# Designing a minibinder for Stage V sporulation protein G

The target is Stage V sporulation protein G from Methanobrevibacter sp.

Target sequence: MKKPEKKTESVVKSIEVTRAKQFDNGGVVFDVVINDVTIYGCRVIEYKGGDFVSFPSRKGSDDKYYNHVYVKLTDEDSKEIISQVEKKLEE

Starting binder: GKELKELLEKNKDLVETIIKALEQAPIGTSNLLLGEYKSKEDAELIKEVADKVVEDYKKKVKDVELYARVNAAYDKDEGIYYLFLDILVEEKEN

The predicted pose of the binder on its target:
Amino acid sequence: MKKPEKKTESVVKSIEVTRAKQFDNGGVVFDVVINDVTIYGCRVIEYKGGDFVSFPSRKGSDDKYYNHVYVKLTDEDSKEIISQVEKKLEE
Amino acid sequence: GKELKELLEKNKDLVETIIKALEQAPIGTSNLLLGEYKSKEDAELIKEVADKVVEDYKKKVKDVELYARVNAAYDKDEGIYYLFLDILVEEKEN
């Protein structure tokens, strides 16, 4: 399998945050549709003064957790997702 | 302490799950739901176990910069305490 170069272009064609919840500790969980794929249970992680989109690990049939949904996000994609999360929380 | 050692032994599946998640985490961010608890006391006990496992693992890590934190969150609508393992892995510079 050949590995493509993706330095300047986004693979993301559409982003729609469909639900967001903020917990009592300020933590956030949200669901998002990216390129018509629905991803449940995403989180926003704060690290070194920045916010990062975090995708969930999959629970395997073997009761072990290591699979991840992976979408290569540009900085612009991440900012759009976080902006939509913030808007959804205001509803 | 002695109570924590007993809890680690009683929760071997959780311990293995956390270690595997940390070992297999790719460069970048990920998160894992460790469990859901209706009791604050249960969530706090399990968080203590998870924290120990994460901290012990971080002492052994040499090849990457690892952020890993067990976050407890309460959902008042569902009446559930969640424990999340939040992970960020970065390449080390030498």
């Amino acid at each position: 399998m050949k590995k493509p170069e993706k330095k300047t272009e986004s693979v993301v064609k559409s982003i729609e945050v469909t639900r967001a919840k903020q917990f009592d500790n300020g933590g956030v969980v949200f669901d998002v549709v990216i390129n018509d794929v629905t991803i449940y249970g995403c989180r926003v992680i704060e690290y070194k003064g920045g916010d990062f989109v975090s995708f969930p690990s999959r629970k395997g049939s073997d009761d072990k957790y290591y699979n991840h949904v992976y979408v290569k996000l540009t900085d612009e994609d991440s900012k759009e997702i976080i902006s939509q999360v913030e808007k959804k929380l205001e509803e | 302490g002695k109570e924590l050692k007993e809890l680690l032994e009683k929760n071997k599946d959780l311990v293995e799950t956390i270690i595997k998640a940390l070992e297999q985490a790719p460069i970048g961010t990920s998160n894992l739901l460790l469990g859901e608890y209706k009791s604050k006391e249960d969530a706090e006990l399990i968080k203590e176990v998870a924290d120990k496992v994460v901290e012990d693992y971080k002492k052994k890590v040499k090849d990457v910069e690892l952020y890993a934190r067990v976050n407890a969150a309460y959902d008042k609508d569902e009446g559930i305490y969640y424990l999340f393992l939040d992970i960020l892995v970065e390449e080390k510079e030498n």

All structures and binding effects described here are predicted by computation rather than measured in a laboratory.

## The binder's strands and second helix

Problem: Is A73L predicted to improve or worsen binding relative to the starting binder, our initial baseline?

Solution: Neither; it looks neutral. On the binder's second strand, leucine rests against target Phe23 just as alanine does, so the extra bulk seems to add little. The baseline stays.

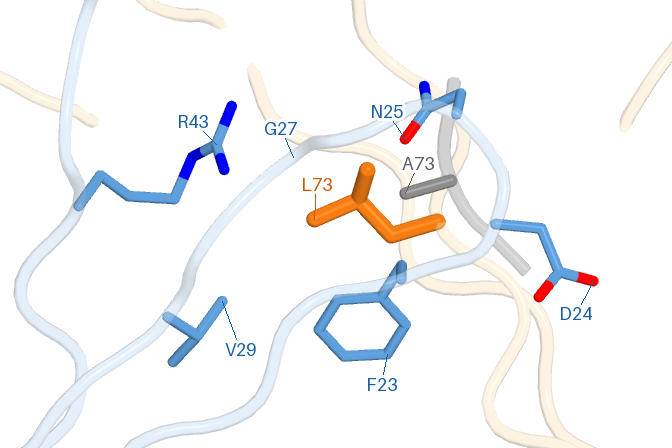
A73L near target Phe23, with the old side chain gray, the new one orange and target residues blue. Here and below, any dashes link polar atoms that lie close in one sampled model; the text counts only contacts that most of the models share.

Problem: Is the K20N+T29S mutant predicted to strengthen or weaken binding?

Solution: It is predicted to strengthen it, and becomes the baseline. In the binder's second helix, Lys20 only grazes target Tyr65, whereas Asn20 hydrogen-bonds to the backbone of target Asp63. On the first strand, Ser29 keeps threonine's contact with target Ser54 but gives up Ile45, Phe52 and Val53. The new hydrogen bond may outweigh those losses, though neither substitution is tested alone.

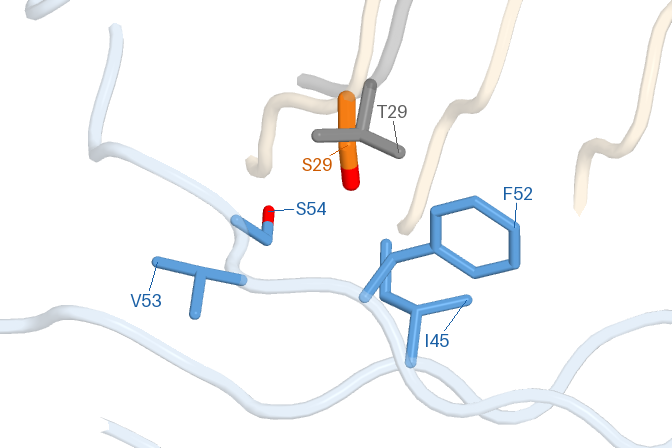
T29S with target Ile45, Phe52, Val53 and Ser54.

Problem: How does N31A+A72G+F84W+L88A affect the computed favourability of binding?

Solution: It falls sharply, and the mutant is discarded. No reliable complex emerges, so only the old contacts offer clues. Binder Asn31 hydrogen-bonds with target Gly41, Ser54, Phe55 and Ser57, partly through a side chain that alanine lacks. On the third strand, Phe84 lies against target Arg43, and Leu88 against target Tyr47 and Phe52. Binder Ala72 makes little contact, but glycine may loosen its strand. Any of these changes could contribute.

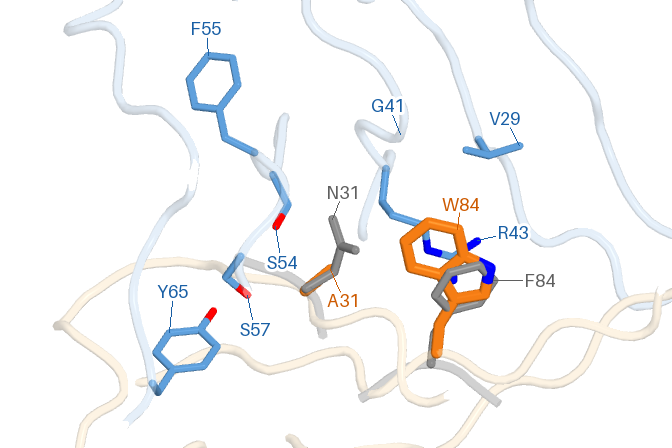
N31A and F84W with target Gly41, Arg43, Ser54, Phe55 and Ser57.

Problem: Does the A73N mutant have less predicted affinity than the baseline?

Solution: No, it retains about the same, and is not adopted. Binder Asn73 still touches target Phe23, loses alanine's contact with Gly26 and adds a hydrogen bond to Arg43. That bond may only repay the cost of drawing a polar group out of water.

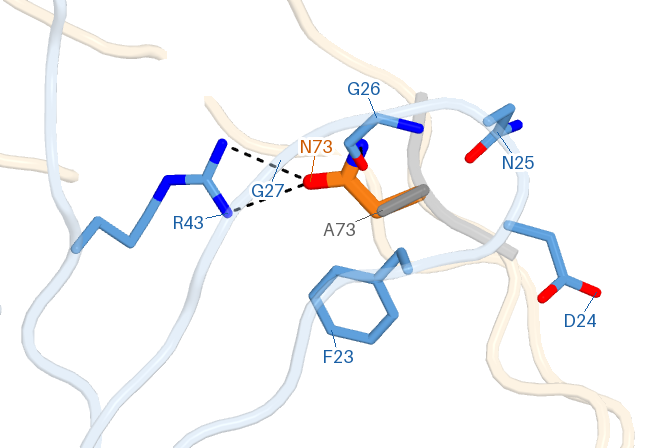
A73N with target Phe23, Gly26 and Arg43.

## Around target Ser54 and Tyr65

Problem: Does S30H represent an improvement in modelled binding?

Solution: Yes, and it is carried forward. Binder residue 30 keeps its backbone hydrogen bond to target Ser54, while histidine bonds to target Asn67 in place of serine's partner, Tyr65. Binder Ser29 also gains a backbone bond with target Phe55. The longer polar side chain may help the strands pair, although binder Asn31 and Leu32 each lose a contact.

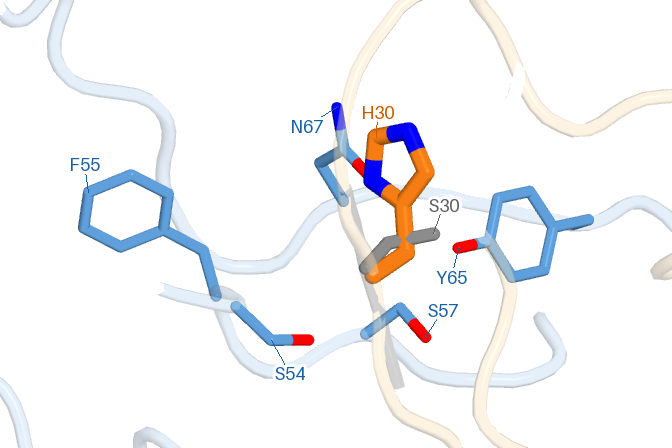
S30H with target Ser54, Phe55, Tyr65 and Asn67.

Problem: Should we expect E16M+A25I+S29E+A72G to improve or worsen binding?

Solution: It is expected to worsen it greatly, so the baseline stands. The mutant has no dependable bound structure. Methionine removes the binder's Glu16 charge near target Asp63, which ought to ease repulsion. However, binder Ala25 sits against target Tyr65 and Ser29 against target Ser54, where larger side chains may not fit. Gly72 could again loosen the second strand; the effects cannot be separated.

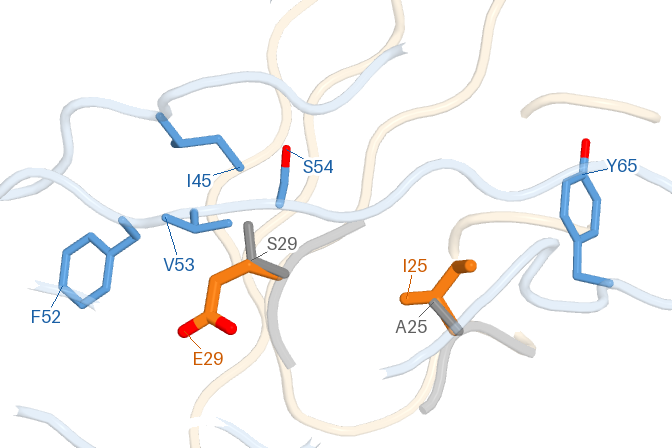
S29E and A25I with target Phe52, Ser54 and Tyr65.

Problem: Is Q24D+A25E predicted to strengthen or weaken binding?

Solution: It is predicted to weaken it, and is dropped. At the end of the binder's second helix, Gln24 leans on target Tyr65 and hydrogen-bonds to its backbone, while Ala25 in the following loop also touches it. The shorter Asp24 scarcely reaches Tyr65, and Glu25 finds no stable partner. Two acids appear ill suited to this aromatic surface.

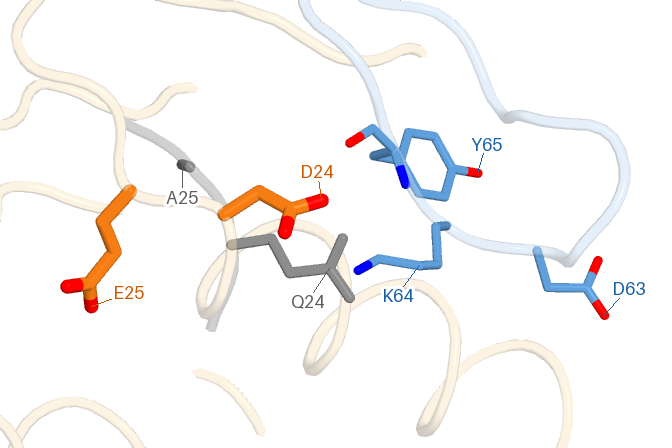
Q24D and A25E with target Asp63, Lys64 and Tyr65.

## Around target Tyr47 and Arg43

Problem: What does Y67L+A73G do to the predicted favourability of binding?

Solution: It goes down, and the baseline is kept. On the binder's second strand, Tyr67 spans target Ile45 and Tyr47, but leucine reaches only Tyr47. Gly73 hardly meets target Phe23, and binder Asp75 loses contact with that ring too. Reduced nonpolar coverage at either site could explain the decline.

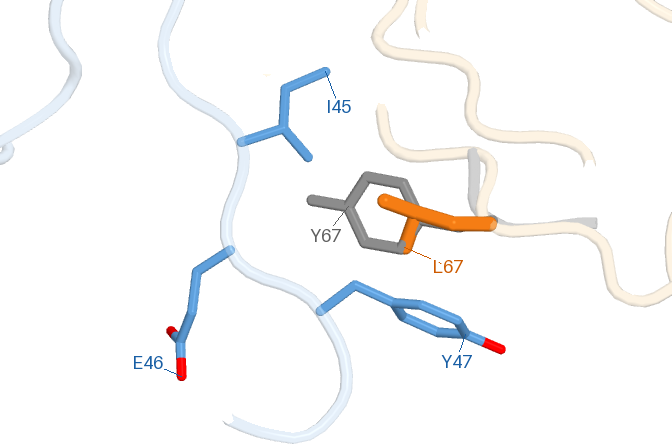
Y67L with target Ile45, Glu46 and Tyr47.

Problem: Does the Y67I+L88N mutant retain less computed affinity than the baseline?

Solution: Yes, far less, and it is set aside without a credible bound arrangement. Binder Tyr67 and Leu88 together cover target Ile45, Tyr47 and Phe52. Shrinking one and making the other polar probably leaves this hydrophobic patch poorly matched.

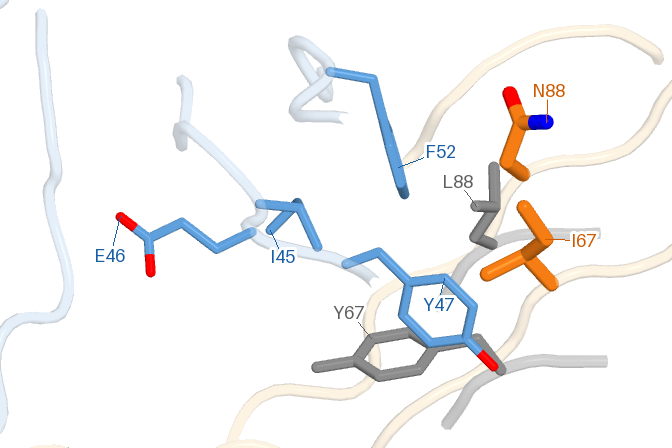
Y67I and L88N with target Ile45, Tyr47 and Phe52.

Problem: Is F84Y a predicted improvement in binding?

Solution: Yes, and it becomes the baseline. Both rings lie against target Arg43, a pairing that suits arginine's flat, positive end. The added hydroxyl forms no new contact with the target, so the contacts leave the gain unexplained.

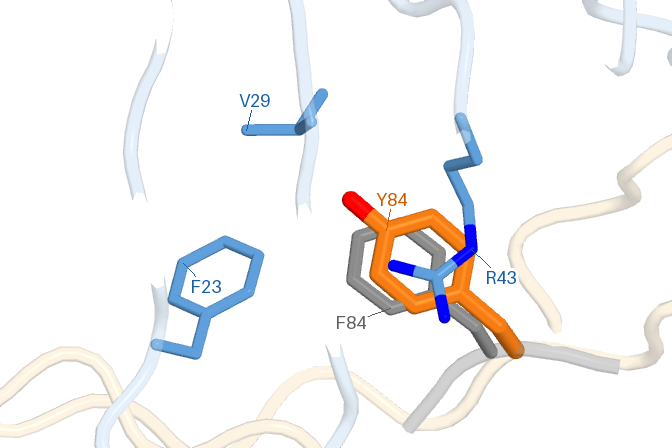
F84Y with target Phe23, Val29 and Arg43.

Problem: Does N71D+E90I improve or worsen modelled binding?

Solution: It improves it, and both substitutions are kept. On the binder's second strand, Asn71 only brushes the target, whereas Asp71 forms a salt bridge with target Arg43 and a hydrogen bond to Asn25. On the third strand, Ile90 settles against target Tyr47, which Glu90 hardly touches. Binder Glu65 also gains contact with Tyr47. Both substitutions match their surroundings, so either or both may be responsible.

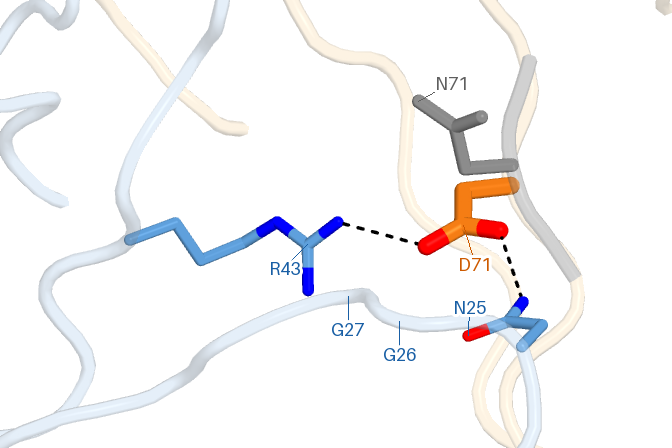
N71D with target Asn25, Gly26 and Arg43.

Problem: Is the A73L+Y84Q mutant expected to strengthen or weaken binding?

Solution: It is expected to weaken it greatly, and is not kept. Binder Leu73 still meets target Phe23 and Gln84 still meets target Arg43, though binder Asn31 loses a backbone bond to target Ser57. Because A73L alone is neutral on the starting binder, suspicion falls on Y84Q: a flexible amide may support arginine less well than a ring does.

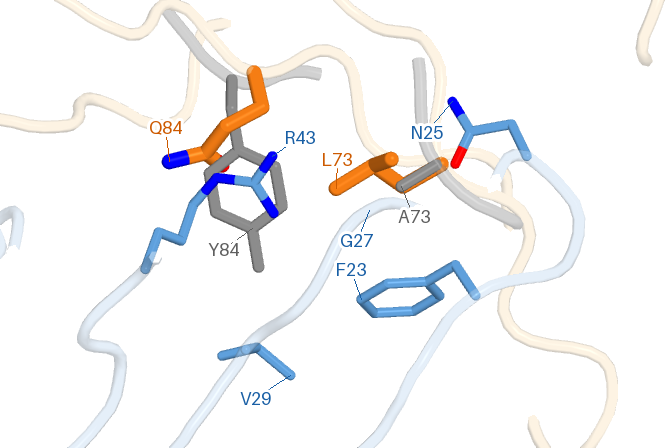
A73L and Y84Q with target Phe23, Val29 and Arg43.

## From target Lys21 and Phe23 to Tyr65

Problem: How is the computed favourability of binding affected by D77S?

Solution: It is essentially unaffected, so the baseline remains. Asp77, in a binder loop, forms a salt bridge with target Lys21, which serine barely reaches. The bridge seems dispensable, perhaps because binder Asp75 also pairs with that lysine.

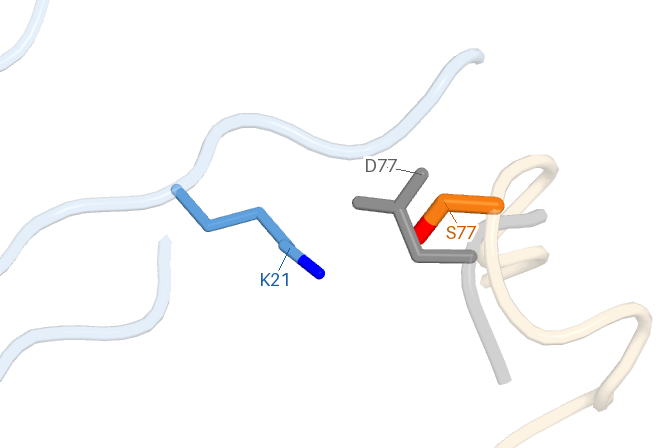
D77S with target Lys21.

Problem: Does the E48A+K58L+A72M+A73L mutant retain less predicted affinity than the baseline?

Solution: No, it holds more, and all four substitutions are carried forward. Binder positions 48 and 58, in the third helix, make no lasting target contact before or after. Met72 keeps alanine's backbone bond to target Asn25, and Leu73 stays against target Phe23. The only contact change is the loss of binder Asp77's salt bridge, so the interface does not account for the gain.

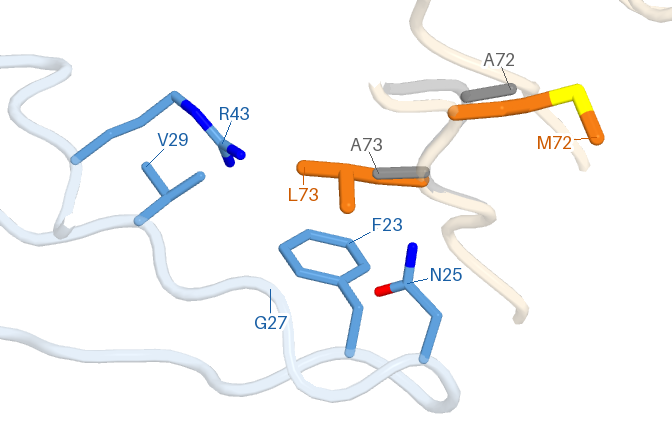
A73L and A72M with target Phe23, Asn25 and Arg43.

Problem: Does A21R+L73V represent a predicted improvement in binding?

Solution: No, it is a regression, and the baseline holds. In the binder's second helix, Arg21 keeps alanine's contact with target Tyr65 and adds a hydrogen bond to Ser57. However, binder Asn20 loses its bond to target Asp63, and Thr17 shifts from target Lys59 to Tyr65. Binder Val73 still touches target Phe23. The bulky arginine may displace the helix, though valine's share is unknown.

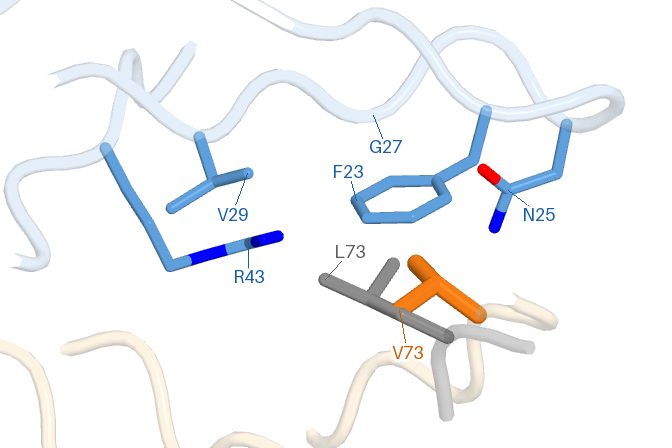
L73V with target Phe23, Val29 and Arg43.

Problem: Is H30G+M72A predicted to improve or worsen binding?

Solution: It is predicted to worsen it, and is discarded. In this baseline, binder His30 hydrogen-bonds to target Tyr65, a bond glycine cannot supply. Its neighbours Ser29 and Asn31 also lose backbone bonds to target Phe55 and Ser57, while binder Ala72 keeps the bond to target Asn25. Flexible glycine plausibly loosens the strand pairing, but losing methionine may matter too.

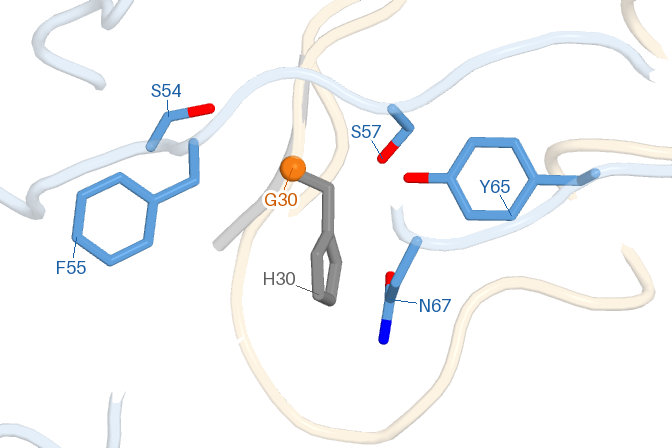
H30G with target Ser54, Phe55, Ser57, Tyr65 and Asn67.

## What the target wants from a binder

The best design carries K20N+T29S+S30H+E48A+K58L+N71D+A72M+A73L+F84Y+E90I. It is predicted to bind far better than the starting binder, with a confidently modelled interface.

Final binder: GKELKELLEKNKDLVETIINALEQAPIGSHNLLLGEYKSKEDAELIKAVADKVVEDYLKKVKDVELYARVDMLYDKDEGIYYLYLDILVIEKEN

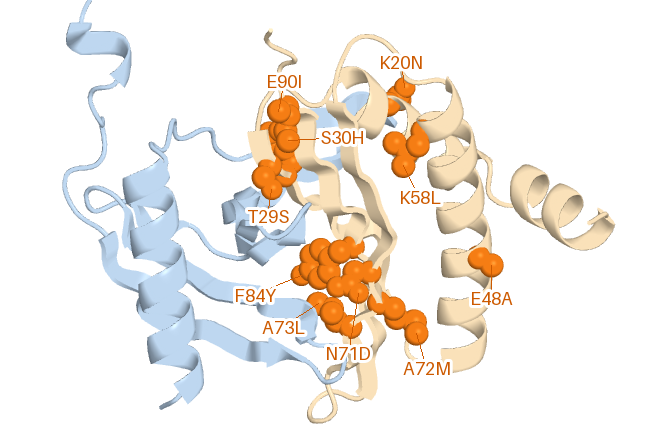
The final complex, with the target pale blue, the binder pale orange and side chains that differ from the start as orange spheres.

The predictions favor a binder strand paired with target residues 54 to 57, with a small serine at binder position 29, histidine at 30 and hydrogen-bonding asparagine at 31. Beside it, binder Asn20 and Gln24 supply amides to the target backbone, while small Ala21 and Ala25 rest on target Tyr65.

Target Arg43 is best met by a ring at binder position 84, preferably tyrosine, with aspartates at 71 and 86. The target's Ile45, Tyr47 and Phe52 patch suits the binder's large aromatic Tyr67 and nonpolar Leu88 and Ile90. Binder position 73 accepts alanine, leucine or asparagine against target Phe23, and the charge at 77 appears optional.

The predictions argue against acids at binder positions 24 and 25, bulk at 21, 25 or 29, glycine in the contacting strands, and giving up Asn31, Leu88 or the rings at 67 and 84. These cautions come from combined substitutions, so each is less certain on its own.